# Designing a minibinder for the KH-like domain of Der

The target is the KH-like domain of the GTPase Der from Brucella suis biovar 1.

Target sequence: RRISTGRLNRWLEGVIAHQPPPAVSGRRLKVKYMTQVKTRPPGFVVSCSRPDAMPQSYVRYLINGLRETFDMPGVPIRLSLRTSD

Starting binder: GYSKHELEDLGYEVVDLAIEEYEEEMVRAILEGRAKEAKKEFLRIVEKYAELNKARFRRMGVSEEEIEKVREFALGFSKNLFDDVKAFNQ

A model of the two together, with the target as the first chain:
């Protein structure tokens, strides 16, 4: 079952407001959008400013939030970062 | 008029329809080494749903200028959406 992009991005705005990504090398990391692009297993694309600098702990934070909010306990979730240009 | 946020939500609806139609074929095309063809086809499907939804948007009171912004947003959002699909195959 696929989560709509509108629901995902409203959720993501709340997550970022609560716990923004850290600054890395003196520059803030920005997470802009999320979309679910596959369902088996659930796969999400996250648009952000510097994918290569995103800490794995923040990726884990997003995955745990997806599981909790959208009721996917124990589900393997795949999350891919891409540059938002 | 509609706010930027509201127009983006309509664009997300267009993209979601395209993803629902093309997800299985996109994955297959990438596994077969045809990712660039799949991306071109995905963008055509996004354009199709942007067009198919124009009548609904007009009934909602969305102006022609705003409808074009929805289309532009949907296409711009979609251009790199599947660039990293190989990363999902583990």
């Amino acid at each position: 079952r696929r989560i709509s992009t509108g629901r995902l991005n409203r959720w993501l705005e709340g997550v970022i407001a609560h716990q923004p990504p850290p600054a890395v090398s003196g520059r803030r990391l920005k997470v802009k959008y999320m979309t679910q692009v596959k369902t088996r297993p659930p796969g999400f694309v996250v648009s952000c400013s510097r994918p290569d600098a995103m800490p794995q702990s923040y990726v884990r934070y997003l995955i745990n939030g997806l599981r909790e909010t959208f009721d996917m306990p124990g589900v393997p979730i795949r999350l891919s970062l891409r540059t938002s240009d | 008029g509609y706010s930027k946020h509201e127009l983006e939500d309509l664009g997300y609806e267009v993209v979601d329809l395209a993803i629902e139609e093309y997800e299985e074929e996109m994955v297959r095309a990438i596994l077969e080494g045809r990712a660039k063809e799949a991306k071109k086809e995905f963008l055509r499907i996004v354009e199709k749903y942007a067009e198919l939804n124009k009548a609904r948007f007009r009934r909602m009171g969305v102006s022609e200028e705003e409808i074009e912004k929805v289309r532009e947003f949907a296409l711009g959002f979609s251009k790199n959406l599947f660039d990293d699909v190989k990363a999902f195959n583990q």

All structures and binding changes described here come from computational prediction, not measurement.

## Round 1

Does the D16Y/F82Y/D84W/Q90W variant bind less well than the starting binder, the first template?

Result: Yes, far less well in the prediction, with no reliable pose. Among the binder residues replaced is Asp16 on helix 1, which pairs with target Arg2 and hydrogen-bonds to target Thr5. The added bulk may not fit, but no single change can be blamed.

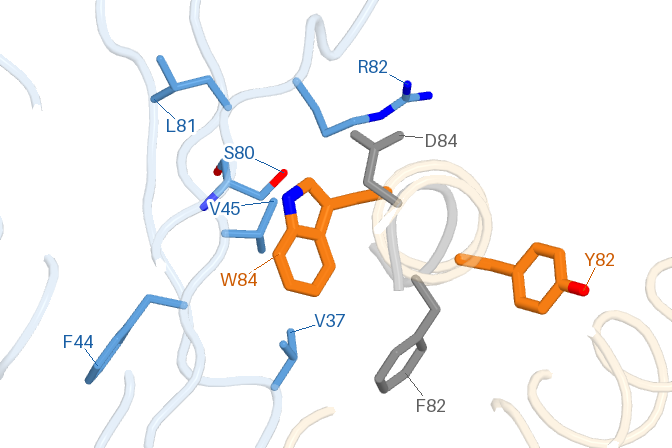
D84W and F82Y near target Val37, Val45 and Arg82, with old side chains gray, new ones orange and target residues blue. Each close-up shows one of several predicted models, with close polar atoms joined by dashes; the text counts only contacts that most of the models share.

## Round 2

Does D16N/D84Q strengthen or weaken the complex?

Result: It is predicted to do neither, so the template stays. Binder Asn16 keeps the hydrogen bonds to target Thr5 but loses the salt bridge. On helix 3, Gln84 reaches the target's Val45, Ser47, Arg82 and Thr83, while binder Glu23 loses its contacts as the pose shifts. Gains and losses may cancel.

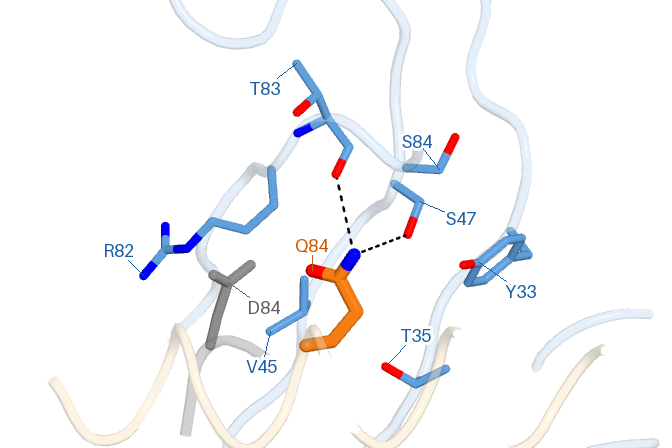
D84Q near target Val45, Ser47 and Arg82, with the old binder overlaid on the new pose.

## Round 3

True or false: does N80E/F88L strengthen binding?

Result: False; predicted binding is essentially unchanged, and neither change is kept. Binder Glu80 trades a backbone hydrogen bond with target Arg82 for a salt bridge with target Lys32. The smaller Leu88 still lies against target Val45 but gives up much of phenylalanine's reach across the strands.

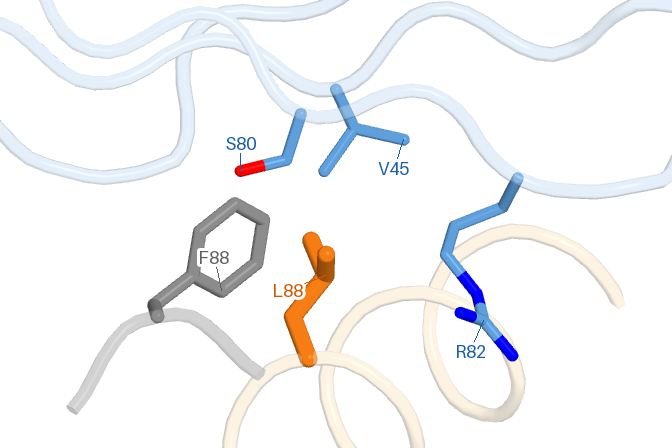
F88L near target Val45, Ser80 and Arg82, with the old binder overlaid on the new pose.

## Round 4

How does F77N/N89E affect the bound state?

Result: Its modelled stability is about the same, and the template stands. Binder Asn77 stays against target Tyr33 and hydrogen-bonds to target Thr35, while Glu89 pairs with target Arg78. These polar gains may offset packing lost by binder Leu81.

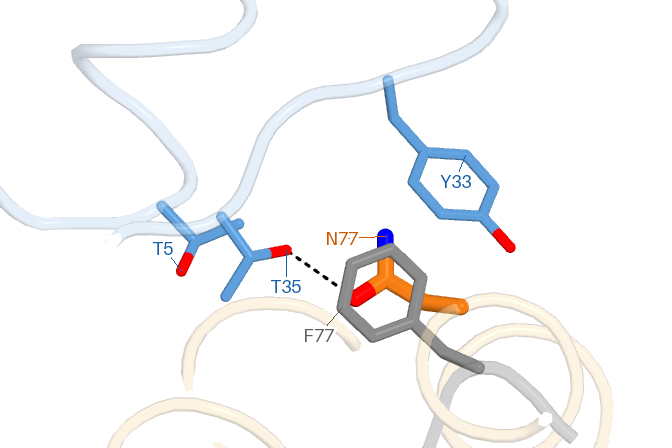
F77N near target Thr5, Tyr33 and Thr35.

## Round 5

What does Y12T/L81Y do to binding strength?

Result: Predicted strength is about level, so neither change is kept. Shortening binder Tyr12 loses contact with the target's Asn9 and Tyr33. Binder Tyr81 adds a hydrogen bond to the backbone of target Gln36, which may compensate.

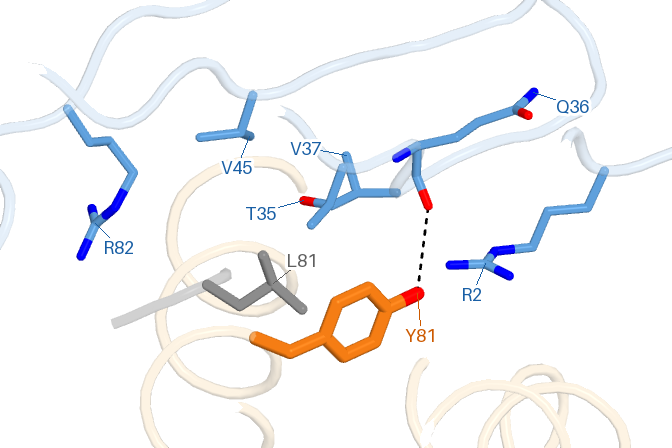
L81Y near target Thr35, Gln36 and Val37.

## Round 6

Does the Y12A/Q90D variant bind less well than the template?

Result: Yes, it is predicted to bind less well and cannot be placed reliably. Alanine removes the ring that rests against the target's Thr5, Asn9 and Tyr33. That may matter, but threonine is tolerated here in round 5, and Q90D could contribute.

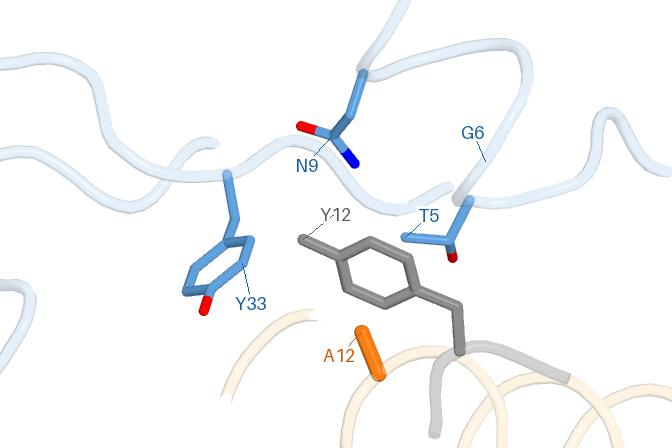
Y12A near target Thr5, Asn9 and Tyr33.

## Round 7

Does D16W strengthen or weaken the complex?

Result: It greatly weakens the predicted complex, leaving no dependable pose. Binder Asp16 bonds to the target's Arg2 and to both backbone and side chain of its Thr5. Since asparagine is tolerated in round 2, small size and hydrogen bonding probably matter more than charge.

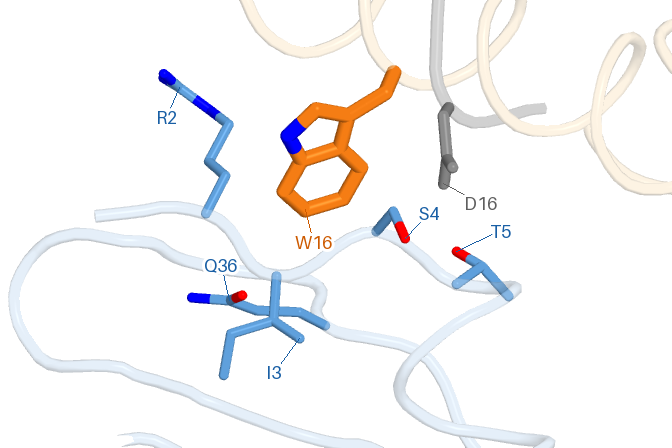
D16W near target Arg2, Ser4 and Thr5.

## Round 8

True or false: does N89Y strengthen binding?

Result: True; predicted binding improves greatly, and this becomes the template. Binder Asn89 only grazes target Arg78, and Tyr89 only grazes the target's Val37 and Lys38, so local contacts do not explain the gain. The pose shifts, however, bringing binder His5 and Glu8 onto target Arg10, which may help.

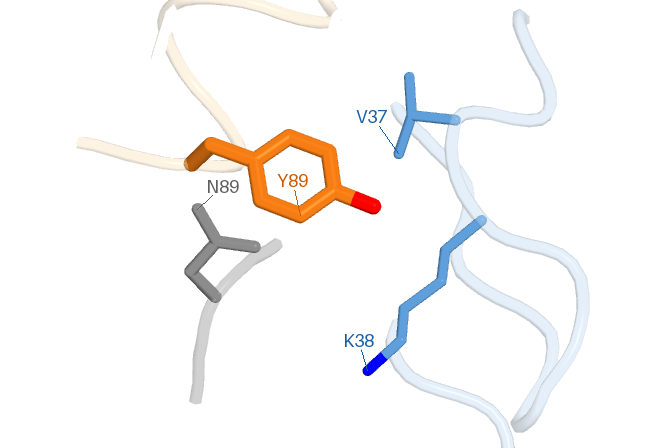
N89Y near target Val37 and Lys38, with the old binder overlaid on the new pose.

## Round 9

How would you characterise the impact of D84A on the bound state?

Result: The modelled bound state is destabilised, and the change is dropped. In the template's pose, binder Asp84 hydrogen-bonds to the target's Tyr33 and Thr35 and pairs with its Arg82. Alanine keeps only the packing against target Val45, and the distant contacts with target Arg10 also disappear. The lost polar links probably account for the decline.

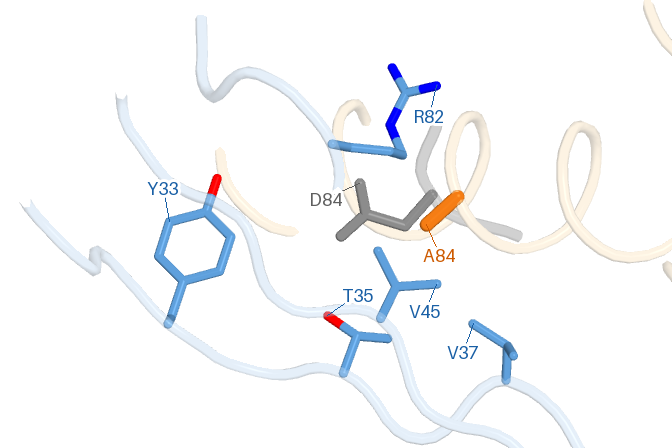
D84A near target Tyr33, Thr35, Val45 and Arg82.

## Round 10

What is the impact of E72K on binding strength?

Result: Predicted strength is essentially unaffected, and the template stays. Neither side chain at this helix 3 position holds a target contact. The binder's links to target Arg10 vanish without evident cost, suggesting they are not essential.

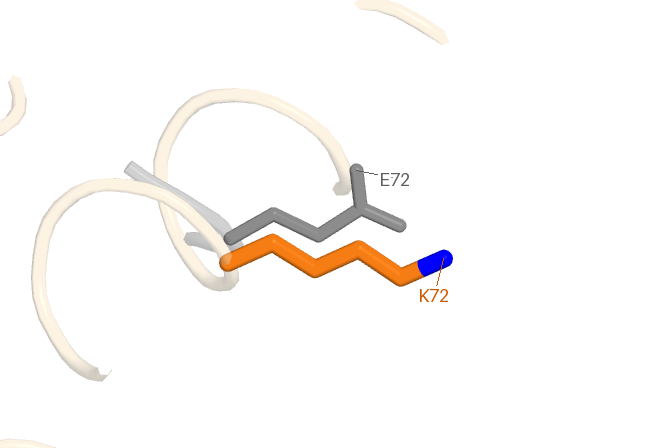
E72K, with no target residue close enough to draw.

## Round 11

Does the E20K/V85M variant bind less well than the template?

Result: No, it is predicted to bind better, and both changes carry forward. Binder Met85 lies against target Val37, as valine does, while position 20 has no lasting contact before or after. Binder Tyr89 now settles against target Lys38. The longer methionine may fit better, but its effect is not isolated.

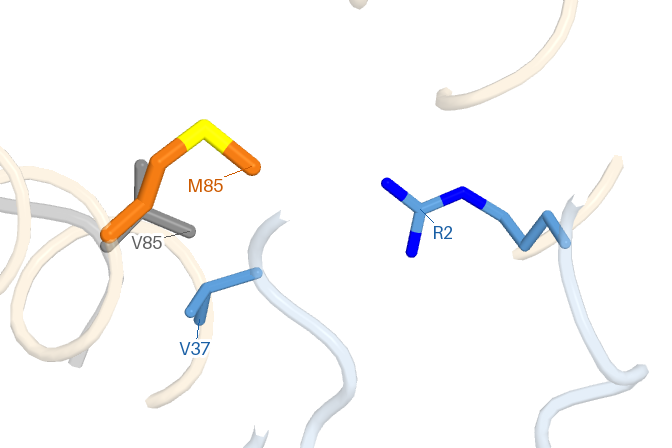
V85M near target Arg2 and Val37.

## Round 12

Does E24K strengthen or weaken the complex?

Result: It does neither in the prediction and is not kept. This helix 1 position makes no lasting target contact with either charge.

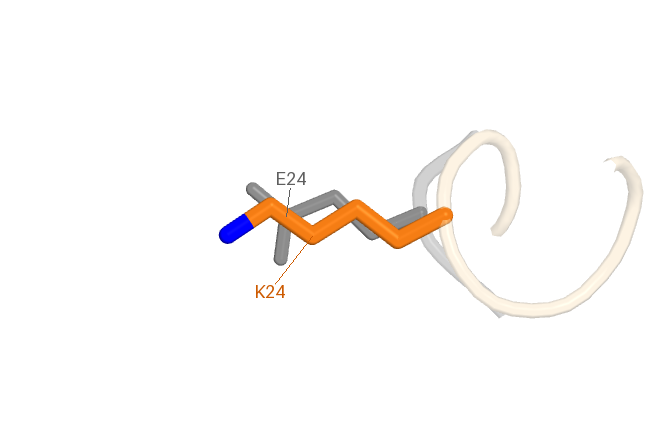
E24K, with no target residue close enough to draw.

## Round 13

True or false: does N80E/L81H/D84A/A87F strengthen binding?

Result: True; predicted binding improves greatly, and all these helix 3 changes enter the template. Binder Glu80 adds a hydrogen bond to target Tyr33 and a salt bridge to target Arg82. Binder His81 swaps packing for a hydrogen bond at target Thr35, and Phe87 spreads over the target's Val45, Leu81 and Arg82. D84A, costly alone, may be tolerated because Glu80 takes over its salt bridge. The credit belongs to the group.

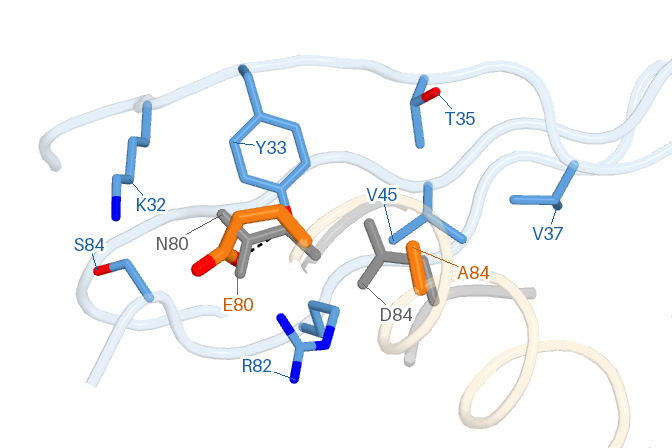
D84A and N80E near target Tyr33, Thr35, Val45 and Arg82.

## Round 14

How does E8D/H81R affect the bound state?

Result: The computed bound state is destabilised, so the template stands. The shorter binder Asp8 no longer reaches target Arg10. Binder Arg81 keeps the hydrogen bond to target Thr35 and adds contacts along that strand, but brings positive charge near target Arg2. Repulsion, the lost salt bridge or both may outweigh the additions.

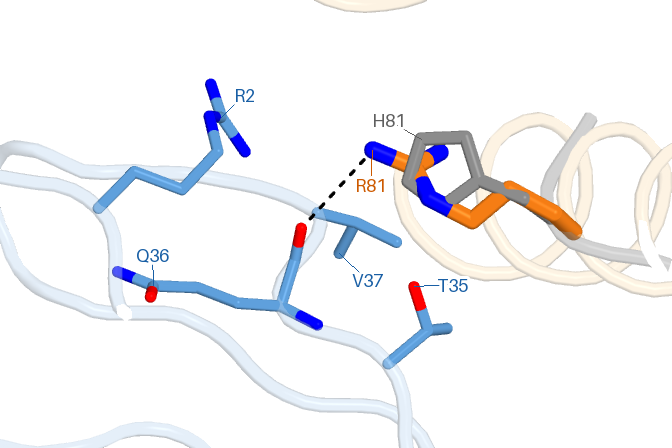
H81R near target Arg2, Thr35, Gln36 and Val37.

## Round 15

What does E23N/M85V do to binding strength?

Result: Predicted strength holds about steady, and neither change is kept. Binder Asn23 gives up the salt bridge to target Arg2, which binder Asp16 picks up, and hydrogen-bonds to the backbone of target Val37. Binder Val85 still touches that valine, so methionine seems dispensable here.

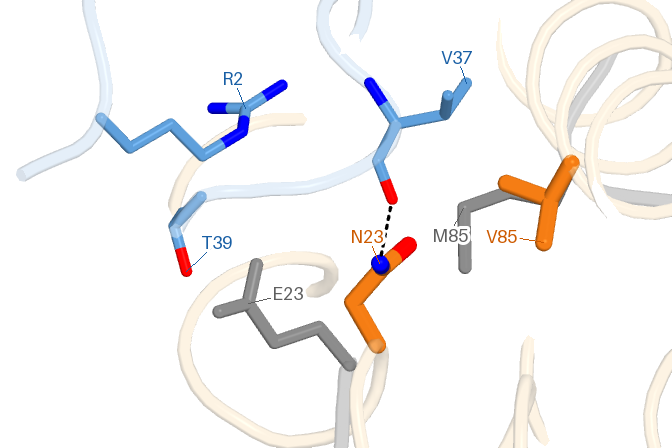
E23N and M85V near target Arg2, Val37 and Thr39.

## Round 16

Does the E23Q/D83Q/F88R/Y89E variant bind less well than the template?

Result: Yes, far less well in the prediction, with no trustworthy pose. The binder loses the rings of Phe88 and Tyr89, which together cover the target's Val37, Lys38, Gly43, Val45 and Arg78, and the charge of Glu23 beside target Arg2. Arginine at 88 plausibly suits this hydrophobic, positively edged patch poorly, though it is not tested alone.

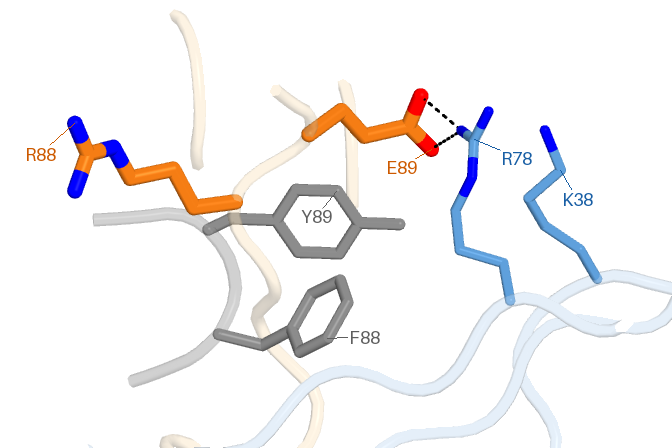
F88R and Y89E near target Lys38 and Arg78, with the old binder overlaid on the new pose.

## Round 17

Does E80N/H81L/M85V/Y89N strengthen or weaken the complex?

Result: It sharply weakens the modelled complex, whose pose becomes uncertain. These reversions remove side chains that engage the target's Tyr33, Thr35, Lys38 and Arg82. With Ala84 still present, the binder has no acid at either 80 or 84, which may contribute.

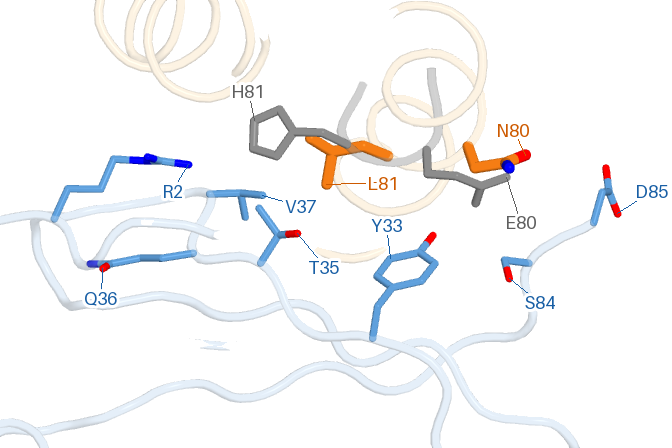
H81L and E80N near target Tyr33, Thr35 and Val37.

## Round 18

True or false: does Y12H/H81T strengthen binding?

Result: False; predicted binding gets weaker, and the template stays. Binder His12 hydrogen-bonds to target Thr5 but loses target Asn9. Binder Thr81 only brushes target Thr35, losing histidine's hydrogen bond, and binder Phe77 slips off that strand. Either shorter side chain could be responsible.

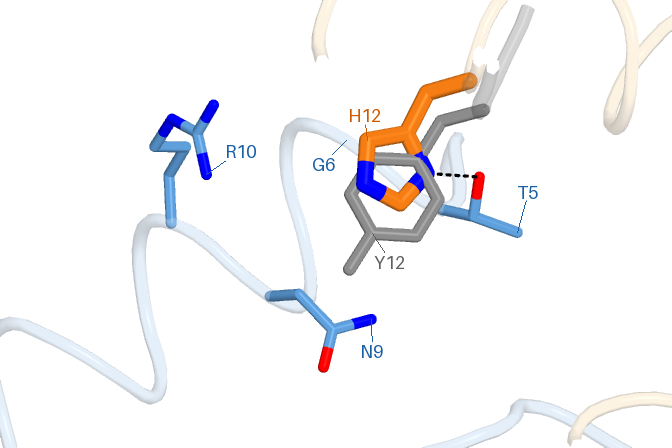
Y12H near target Thr5, Gly6, Asn9 and Arg10.

## Which design comes out on top?

The round 13 design has the best predicted binding, far better than the start, with a confidently modelled interface. It carries E20K/N80E/L81H/D84A/V85M/A87F/N89Y.

Final sequence: GYSKHELEDLGYEVVDLAIKEYEEEMVRAILEGRAKEAKKEFLRIVEKYAELNKARFRRMGVSEEEIEKVREFALGFSKEHFDAMKFFYQ

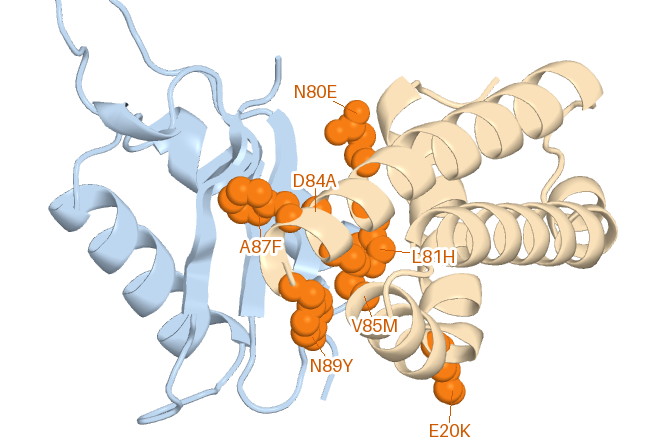
The final complex, with the target pale blue, the binder pale orange and side chains that differ from the start as orange spheres.

## What does this target want from a binder?

On binder helix 1, the predictions favor a small hydrogen-bonding residue at 16 facing target Thr5, and probably tyrosine at 12. Acids at 8, 9 and 23 meet the target's Arg10 and Arg2, though some of these links can go without cost.

On helix 3, they favor an acid at 80 or 84 within reach of target Arg82, with His81 hydrogen-bonding to target Thr35. A hydrophobic residue at 85 and aromatic rings at 87 to 89 cover the strands around the target's Val37 and Val45. Tyrosine at 89 is the only gain traced to a single change.

The predictions argue against bulk at 16 and against leaving both 80 and 84 without an acid. Less certainly, since these come with other changes, they disfavor alanine or histidine at 12 and arginine at 81 or 88, near the target's own positive charges.